Minibinder mutants against a bacterial Hedgehog/Intein (Hint) domain-containing protein

Target, Hedgehog/Intein (Hint) domain-containing protein: MTIQAGDILSYSGEKTTIATEPLKSYLETRSDVGFIYKSTALVRGYIGTWEIKSKKLYLVSLAGFIENNEKVDLNYLFPNKTEVFADWFSGDIRIPEGELLEKINLGYASVFEKDRILTIKEGILISETVKNNTKSNNINHN
Starting binder: QNEEDEALDFFYDALDNGEIDENITYEELEDILEDIAKYLLDKGRSDSYIYQVKQFFLYAYFMYLFEVAENQ

The predicted pose of the binder on its target:
């Protein structure tokens, strides 16, 4: 596995890719869904596009591959929906910012100067902070 | 915002012009992205800006693969 292609988030009039996979925990509850390995940079087999509006996180599109290299979209996962409130997701959406401090060719593991952290609880954005990762001569602060 | 649209436009234009092979592999795309990253670094762009540009090119690549995939 190499660096992964991130999902896309639209928030506050800007689009960015994210270093978090908000759909993963939902898919763990769906034994009937099997996205397939597509590439070393897209092991999960799908890309989601998300919006935060009025403090709510929505899945607004999906492009994925299932058995027999069949392409599927949002309707496959959520029939007849144009957007889905992500009430299953609680966690941090991470957006790297600033200088690259350590390049790690595994998923989203590269360390940047800062992380913008959007904290989501049951689909609701409850805080937005910036975490500084810069250190003088010590990679780990405990 | 505009970086996503610019990456998509660039990628499809390059396919149309023959600058990118329609059968381009991820490895070949990675080489192109390193050249783009070097150019952007020389222009003074931040590492996170360059990271996002590369991510949007990956998105464009996978949207292209999605578009050419067959339904079963």
Every structure, contact and ranking on this page is a computer prediction, and none has been checked by experiment.

1. The first mutant, D47R + Y51R, ranks far lower than the starting design, which stays the running best. Both positions are on the binder's helix 3. D47 packs against target E99 and L100, and its side chain hydrogen-bonds to the backbone of L100; R47 keeps only E99. R51 still covers target P96 and F112 and adds hydrogen bonds to the backbone of T17 and P96. The lost L100 bond probably matters, but the two substitutions are not separated.

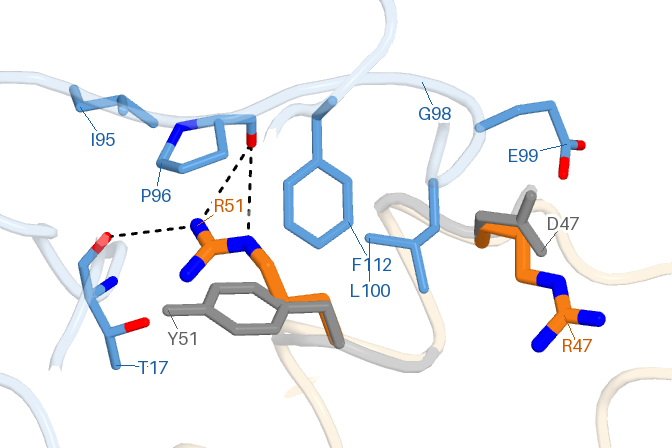
Binder substitutions Y51R and D47R near target T17, I95, P96, G98, E99, L100 and F112, with old side chains gray, new ones orange and target residues blue. Each close-up shows one of several predicted models, with close polar atoms joined by dashes; a bond that most other predictions lack is treated as absent in the text.

2. D47E + F62K also ranks far lower, and the starting design is kept. F62, on helix 3, sits among target A5, K38, S39, A41, L42 and I47. The model finds no reliable placement for this mutant, so its new contacts cannot be read. A likely problem is lysine's positive charge, which suits neither the greasy residues here nor nearby K38, although D47E changes at the same time.

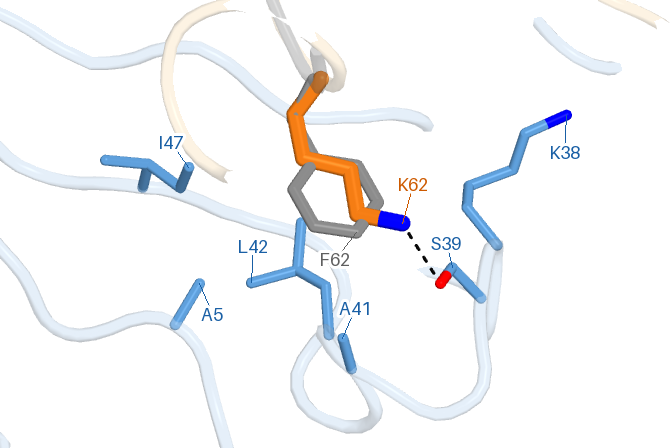
Binder substitution F62K, with target A5, K38, S39, A41, L42 and I47.

3. Far lower again is E34I + F56L, so nothing carries forward. In the running best, F56 on helix 3 lies against target I8, K15, T16 and T17, while E34 on helix 2 forms a salt bridge with target K103. Neither replacement holds a lasting contact. Leucine is smaller than phenylalanine and has no ring, and isoleucine cannot pair with a lysine's charge; either loss could contribute.

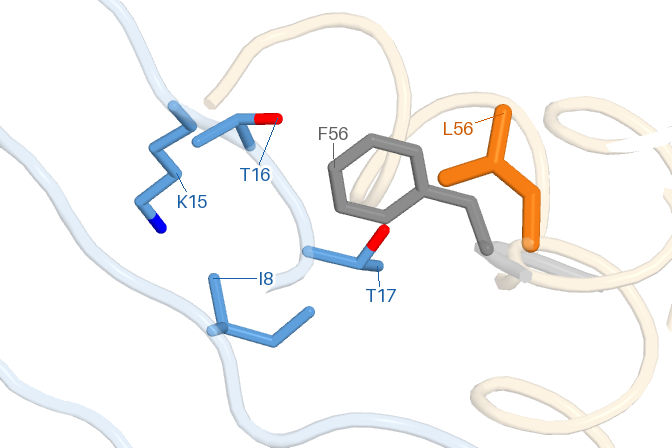
Binder substitution F56L, with target I8, K15, T16 and T17.

4. Y26N + Q55I ranks lower, and the running best is unchanged. On helix 2, Y26 touches target T40 and A41, and N26 keeps only T40. On helix 3, the Q55 side chain hydrogen-bonds to the backbone of target Q4 and G6. I55 gains packing against I3 and A5 and keeps T17, but a hydrocarbon side chain cannot make those bonds, which may explain part of the drop.

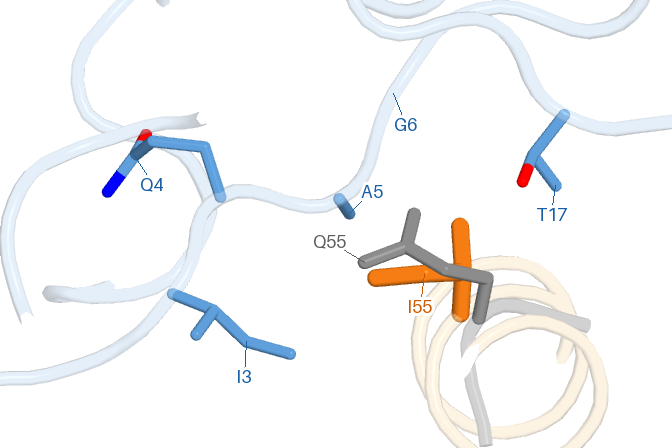
Binder substitution Q55I, with target I3, Q4, A5, G6 and T17.

5. Next comes Q52Y + A69Y, which ranks lower and is dropped. Q52, on helix 3, hydrogen-bonds to target T16 and T17. Y52 turns to P96 instead, packing there and bonding to its backbone. In the C-terminal loop, Y69 keeps A69's packing against target F65 and K71 and adds a hydrogen bond from its own backbone to K71. The lost threonine bonds are the likelier cost, though the pair was tested only together.

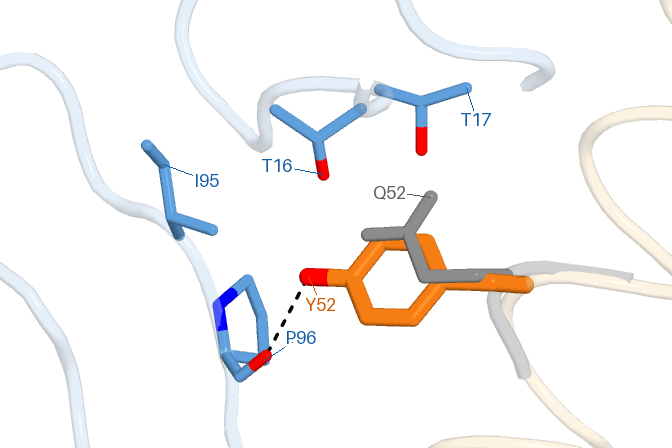
Binder substitution Q52Y, with target T16, T17, I95 and P96.

6. S46E + F56W ranks higher and becomes the running best. Position 46 is in the loop before helix 3, where serine makes no lasting contact; E46 packs against target G98, with the like charge of E99 close by. W56 covers the same four target residues as F56: I8, K15, T16 and T17. The contacts do not show which substitution brings the gain, or whether both are needed.

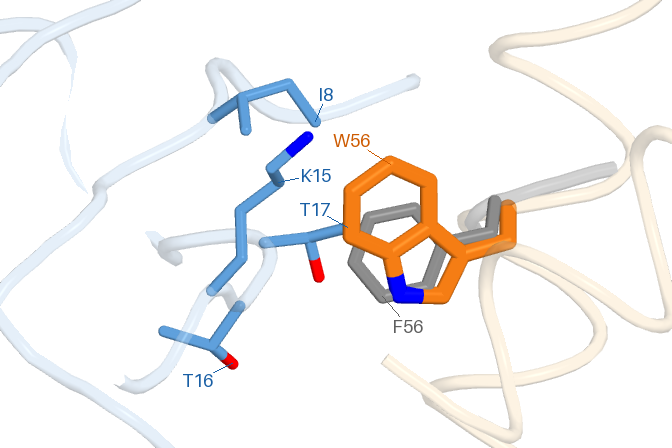
Binder substitution F56W, with target I8, K15, T16 and T17.

7. K54Q + F66W, added to that design, ranks higher still and is the new running best. Residue 54 has no lasting target contact before or after. Near the end of helix 3, F66 packs against target A63, F65, K71 and V72. W66 keeps these, reaches G64 and D73, and its side chain hydrogen-bonds to the backbone of G64 and V72. Tryptophan's larger ring system, with a polar N–H, plausibly accounts for the gain, though F66W was not tried alone.

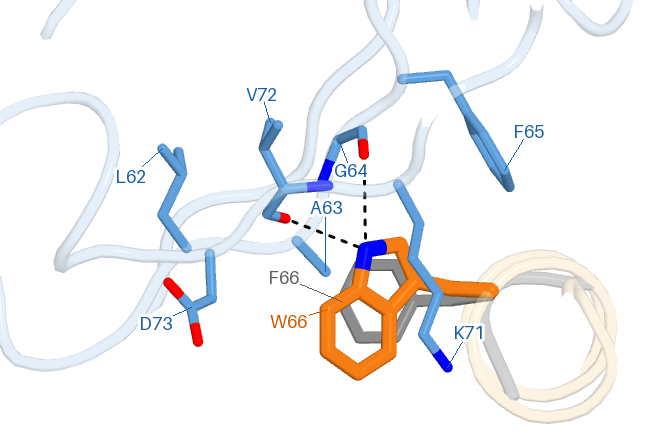
Binder substitution F66W, with target L62, A63, G64, F65, K71, V72 and D73.

8. With L29M + Y51Q the ranking is lower, so the running best stands. Residue 29, on helix 2, touches nothing on the target in either form. Y51 packs against target P96 and F112, whereas Q51 keeps only F112. Glutamine lacks the aromatic ring that covers this patch, a reasonable explanation for the fall, but a contribution from L29M cannot be excluded.

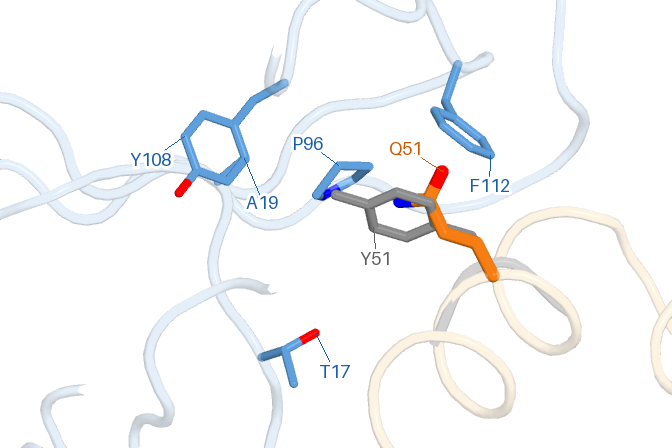
Binder substitution Y51Q, with target T17, A19, P96, Y108 and F112.

9. Y26F + L29F ranks lower and is not kept. In the running best, Y26 packs against target T2, T40 and A41; F26 shifts to S39 and A41. F29, like L29, makes no target contact. Farther away, A69 loses its packing against F65 and its backbone hydrogen bond to K71. The contacts do not say which substitution is responsible.

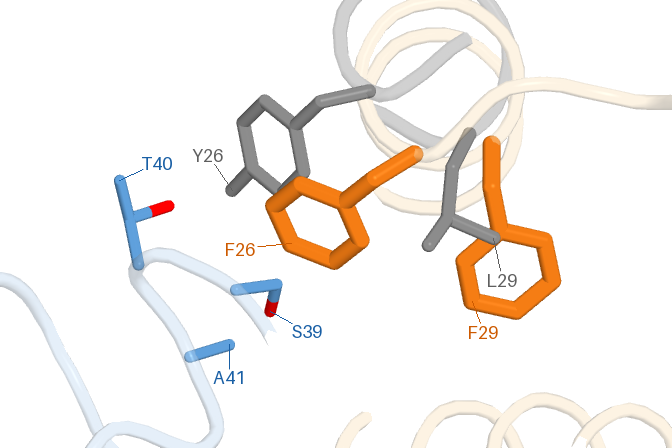
Binder substitutions Y26F and L29F, with target S39, T40 and A41 and the old binder laid onto the new pose.

10. W56F + E70D ranks level with the running best, which is retained. F56 packs against the same target residues as W56: I8, K15, T16 and T17. Residue 70, in the C-terminal loop, has no lasting contact as glutamate or aspartate, and keeps its negative charge. The likely reading is that either aromatic ring can serve at position 56.

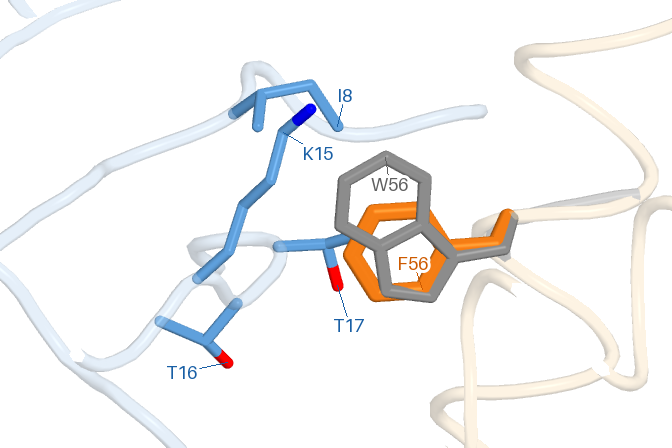
Binder substitution W56F, with target I8, K15, T16 and T17.

11. E30D + E34Q makes no real difference to the ranking, and the running best stays in place. Both residues are on helix 2, and neither holds a lasting target contact before or after. E30D keeps the negative charge while E34Q removes one. With no contact gained or lost, a flat result is unsurprising.

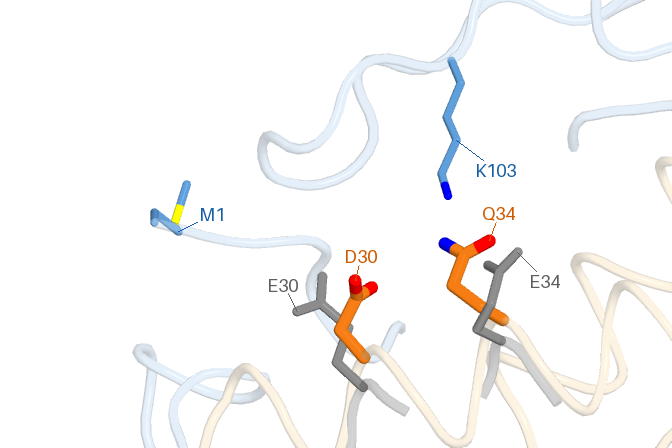
Binder substitutions E30D and E34Q, with target M1 and K103.

12. D47E + Y51F ranks lower, leaving the running best as it was. E47 keeps the packing against target E99 and L100 and the bond to the L100 backbone, but its charge now lies close to that of E99. F51 still packs against P96 and F112 without tyrosine's hydroxyl. Repulsion between the two glutamates may be part of the cost; the test cannot separate it from the change at 51.

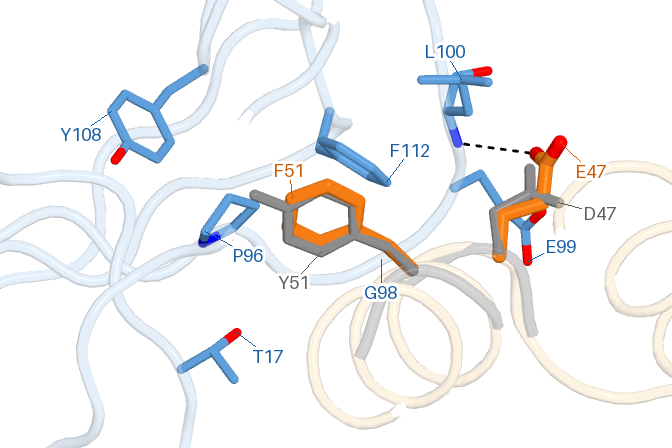
Binder substitutions D47E and Y51F, with target T17, P96, G98, E99, L100, Y108 and F112.

13. The ranking barely moves for L29K + E34D, and the running best is kept. Here both helix 2 residues find partners: K29 hydrogen-bonds to target T2 and packs against A41, and D34 forms a salt bridge with K103. The contacts alone do not explain why these additions bring no predicted gain.

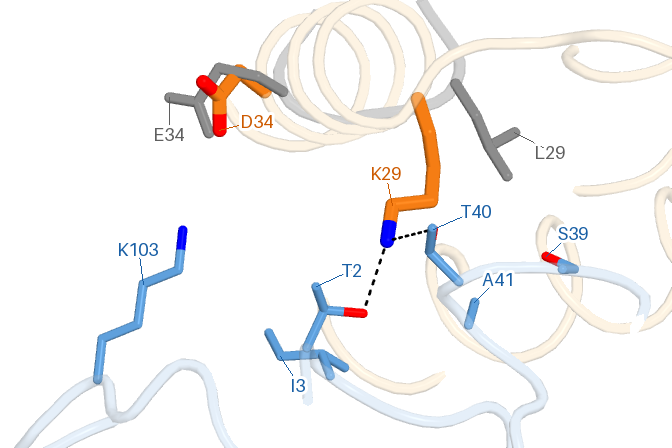
Binder substitutions L29K and E34D, with target T2, I3, S39, T40, A41 and K103.

14. Y26A + W56F is another level result, so the running best remains. A26 keeps T40 but loses T2 and A41, as expected from so small a side chain. F56 again covers I8, K15, T16 and T17. E34 also picks up a salt bridge with target K103, which may or may not offset the loss at 26.

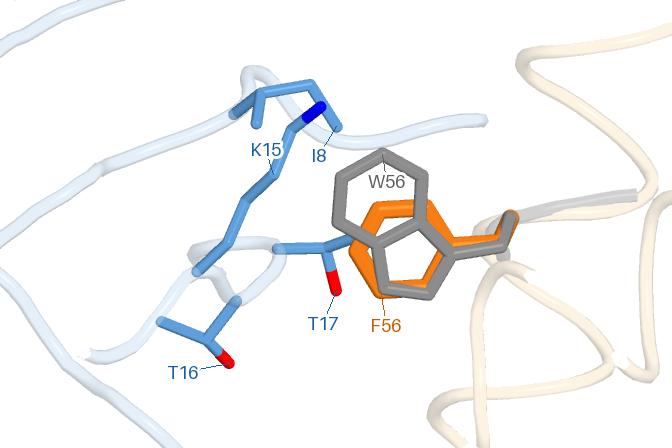
Binder substitution W56F, with target I8, K15, T16 and T17.

15. Y26H + E46L ranks far lower and is set aside. The whole binder shifts on the target. H26 keeps T2 and T40 but loses A41, and L46 no longer reaches G98. Contacts to K15 from binder Q1 and E4 disappear, including E4's salt bridge. A greasy leucine without a partner at 46 may be unfavorable, but the shift blurs any assignment.

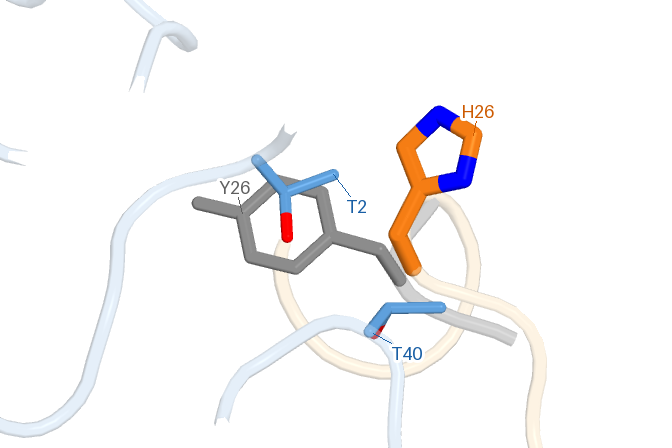
Binder substitution Y26H, with target T2 and T40 and the old binder laid onto the new pose.

16. Y26S + M63R ranks about level, and the running best is not replaced. S26 packs against target T40 and hydrogen-bonds to it, giving up T2 and A41. On helix 3, M63 packs against target A63, while R63 scarcely makes contact. The new T40 bond, and one from binder E30 to T2, might compensate for the lost packing.

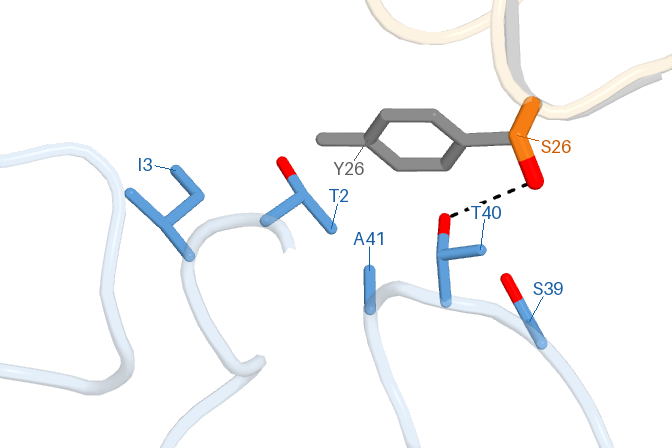
Binder substitution Y26S, with target T2, I3, S39, T40 and A41.

17. Y26F + F62Y also ranks level, with no change to the running best. This time F26 keeps all of tyrosine's partners: T2, T40 and A41. Y62 retains L42 and I47, adds packing against A5, S39 and A41, and hydrogen-bonds to S39. Tyrosine is still a large aromatic, which may be why it is tolerated, yet its extra contacts bring no predicted gain.

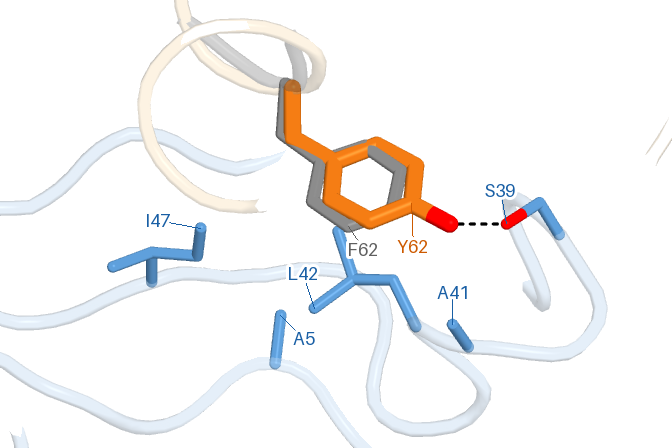
Binder substitution F62Y, with target A5, S39, A41, L42 and I47.

18. Q55V + L65A ranks lower, and the running best is left unchanged. V55 still packs against target T17 but loses the side-chain bonds to the backbone of Q4 and G6, which valine cannot make. Residue 65, also on helix 3, only grazes target F65 in either form. D47 loses its contacts with E99 and L100 as well, so the drop may not come from position 55 alone.

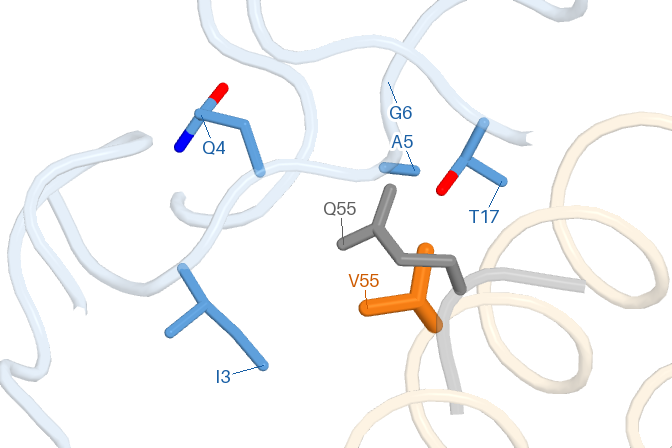
Binder substitution Q55V, with target I3, Q4, A5, G6 and T17.

The best design overall is therefore the mutant from trial 7, which carries S46E, K54Q, F56W and F66W and ranks far higher than the start.

Final binder: QNEEDEALDFFYDALDNGEIDENITYEELEDILEDIAKYLLDKGREDSYIYQVQQWFLYAYFMYLWEVAENQ

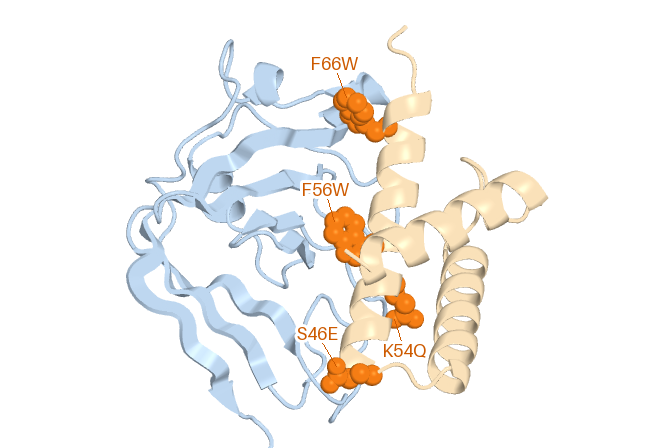
The whole final complex, with the target pale blue, the binder pale orange and the side chains that differ from the start shown as orange spheres.

What this target wants from a binder, as far as the predictions go, is one helix that combines aromatic packing with well-placed polar side chains. Helix 3 carries most of the interface. Position 56 favors a large aromatic against I8, K15, T16 and T17: phenylalanine and tryptophan are hard to tell apart, while the mutant with leucine falls far. Position 66 favors tryptophan over phenylalanine, with K54Q as a silent companion. Position 62 accepts phenylalanine or tyrosine, and lysine looks like a poor choice. At 51, tyrosine remains the best supported, since mutants with arginine, glutamine or phenylalanine all rank lower, each with a second change.

Polar side chains matter between these rings. Glutamine at 55 reaches the backbone of Q4 and G6, and both hydrocarbon replacements come with lower rankings. Glutamine at 52 serves T16 and T17, and aspartate at 47 serves the L100 backbone; no mutant that changes either one holds its rank. Glutamate at 46 is part of the best design, but its own share is unproven.

Helix 2 is more forgiving. Position 26 tolerates phenylalanine, alanine or serine in some pairings, and new polar contacts from 29 and 34 add nothing visible. The predictions favor keeping charge out of the greasy pocket around L42 and I47, keeping hydrocarbons away from position 55, and not assuming that more contacts mean a higher ranking.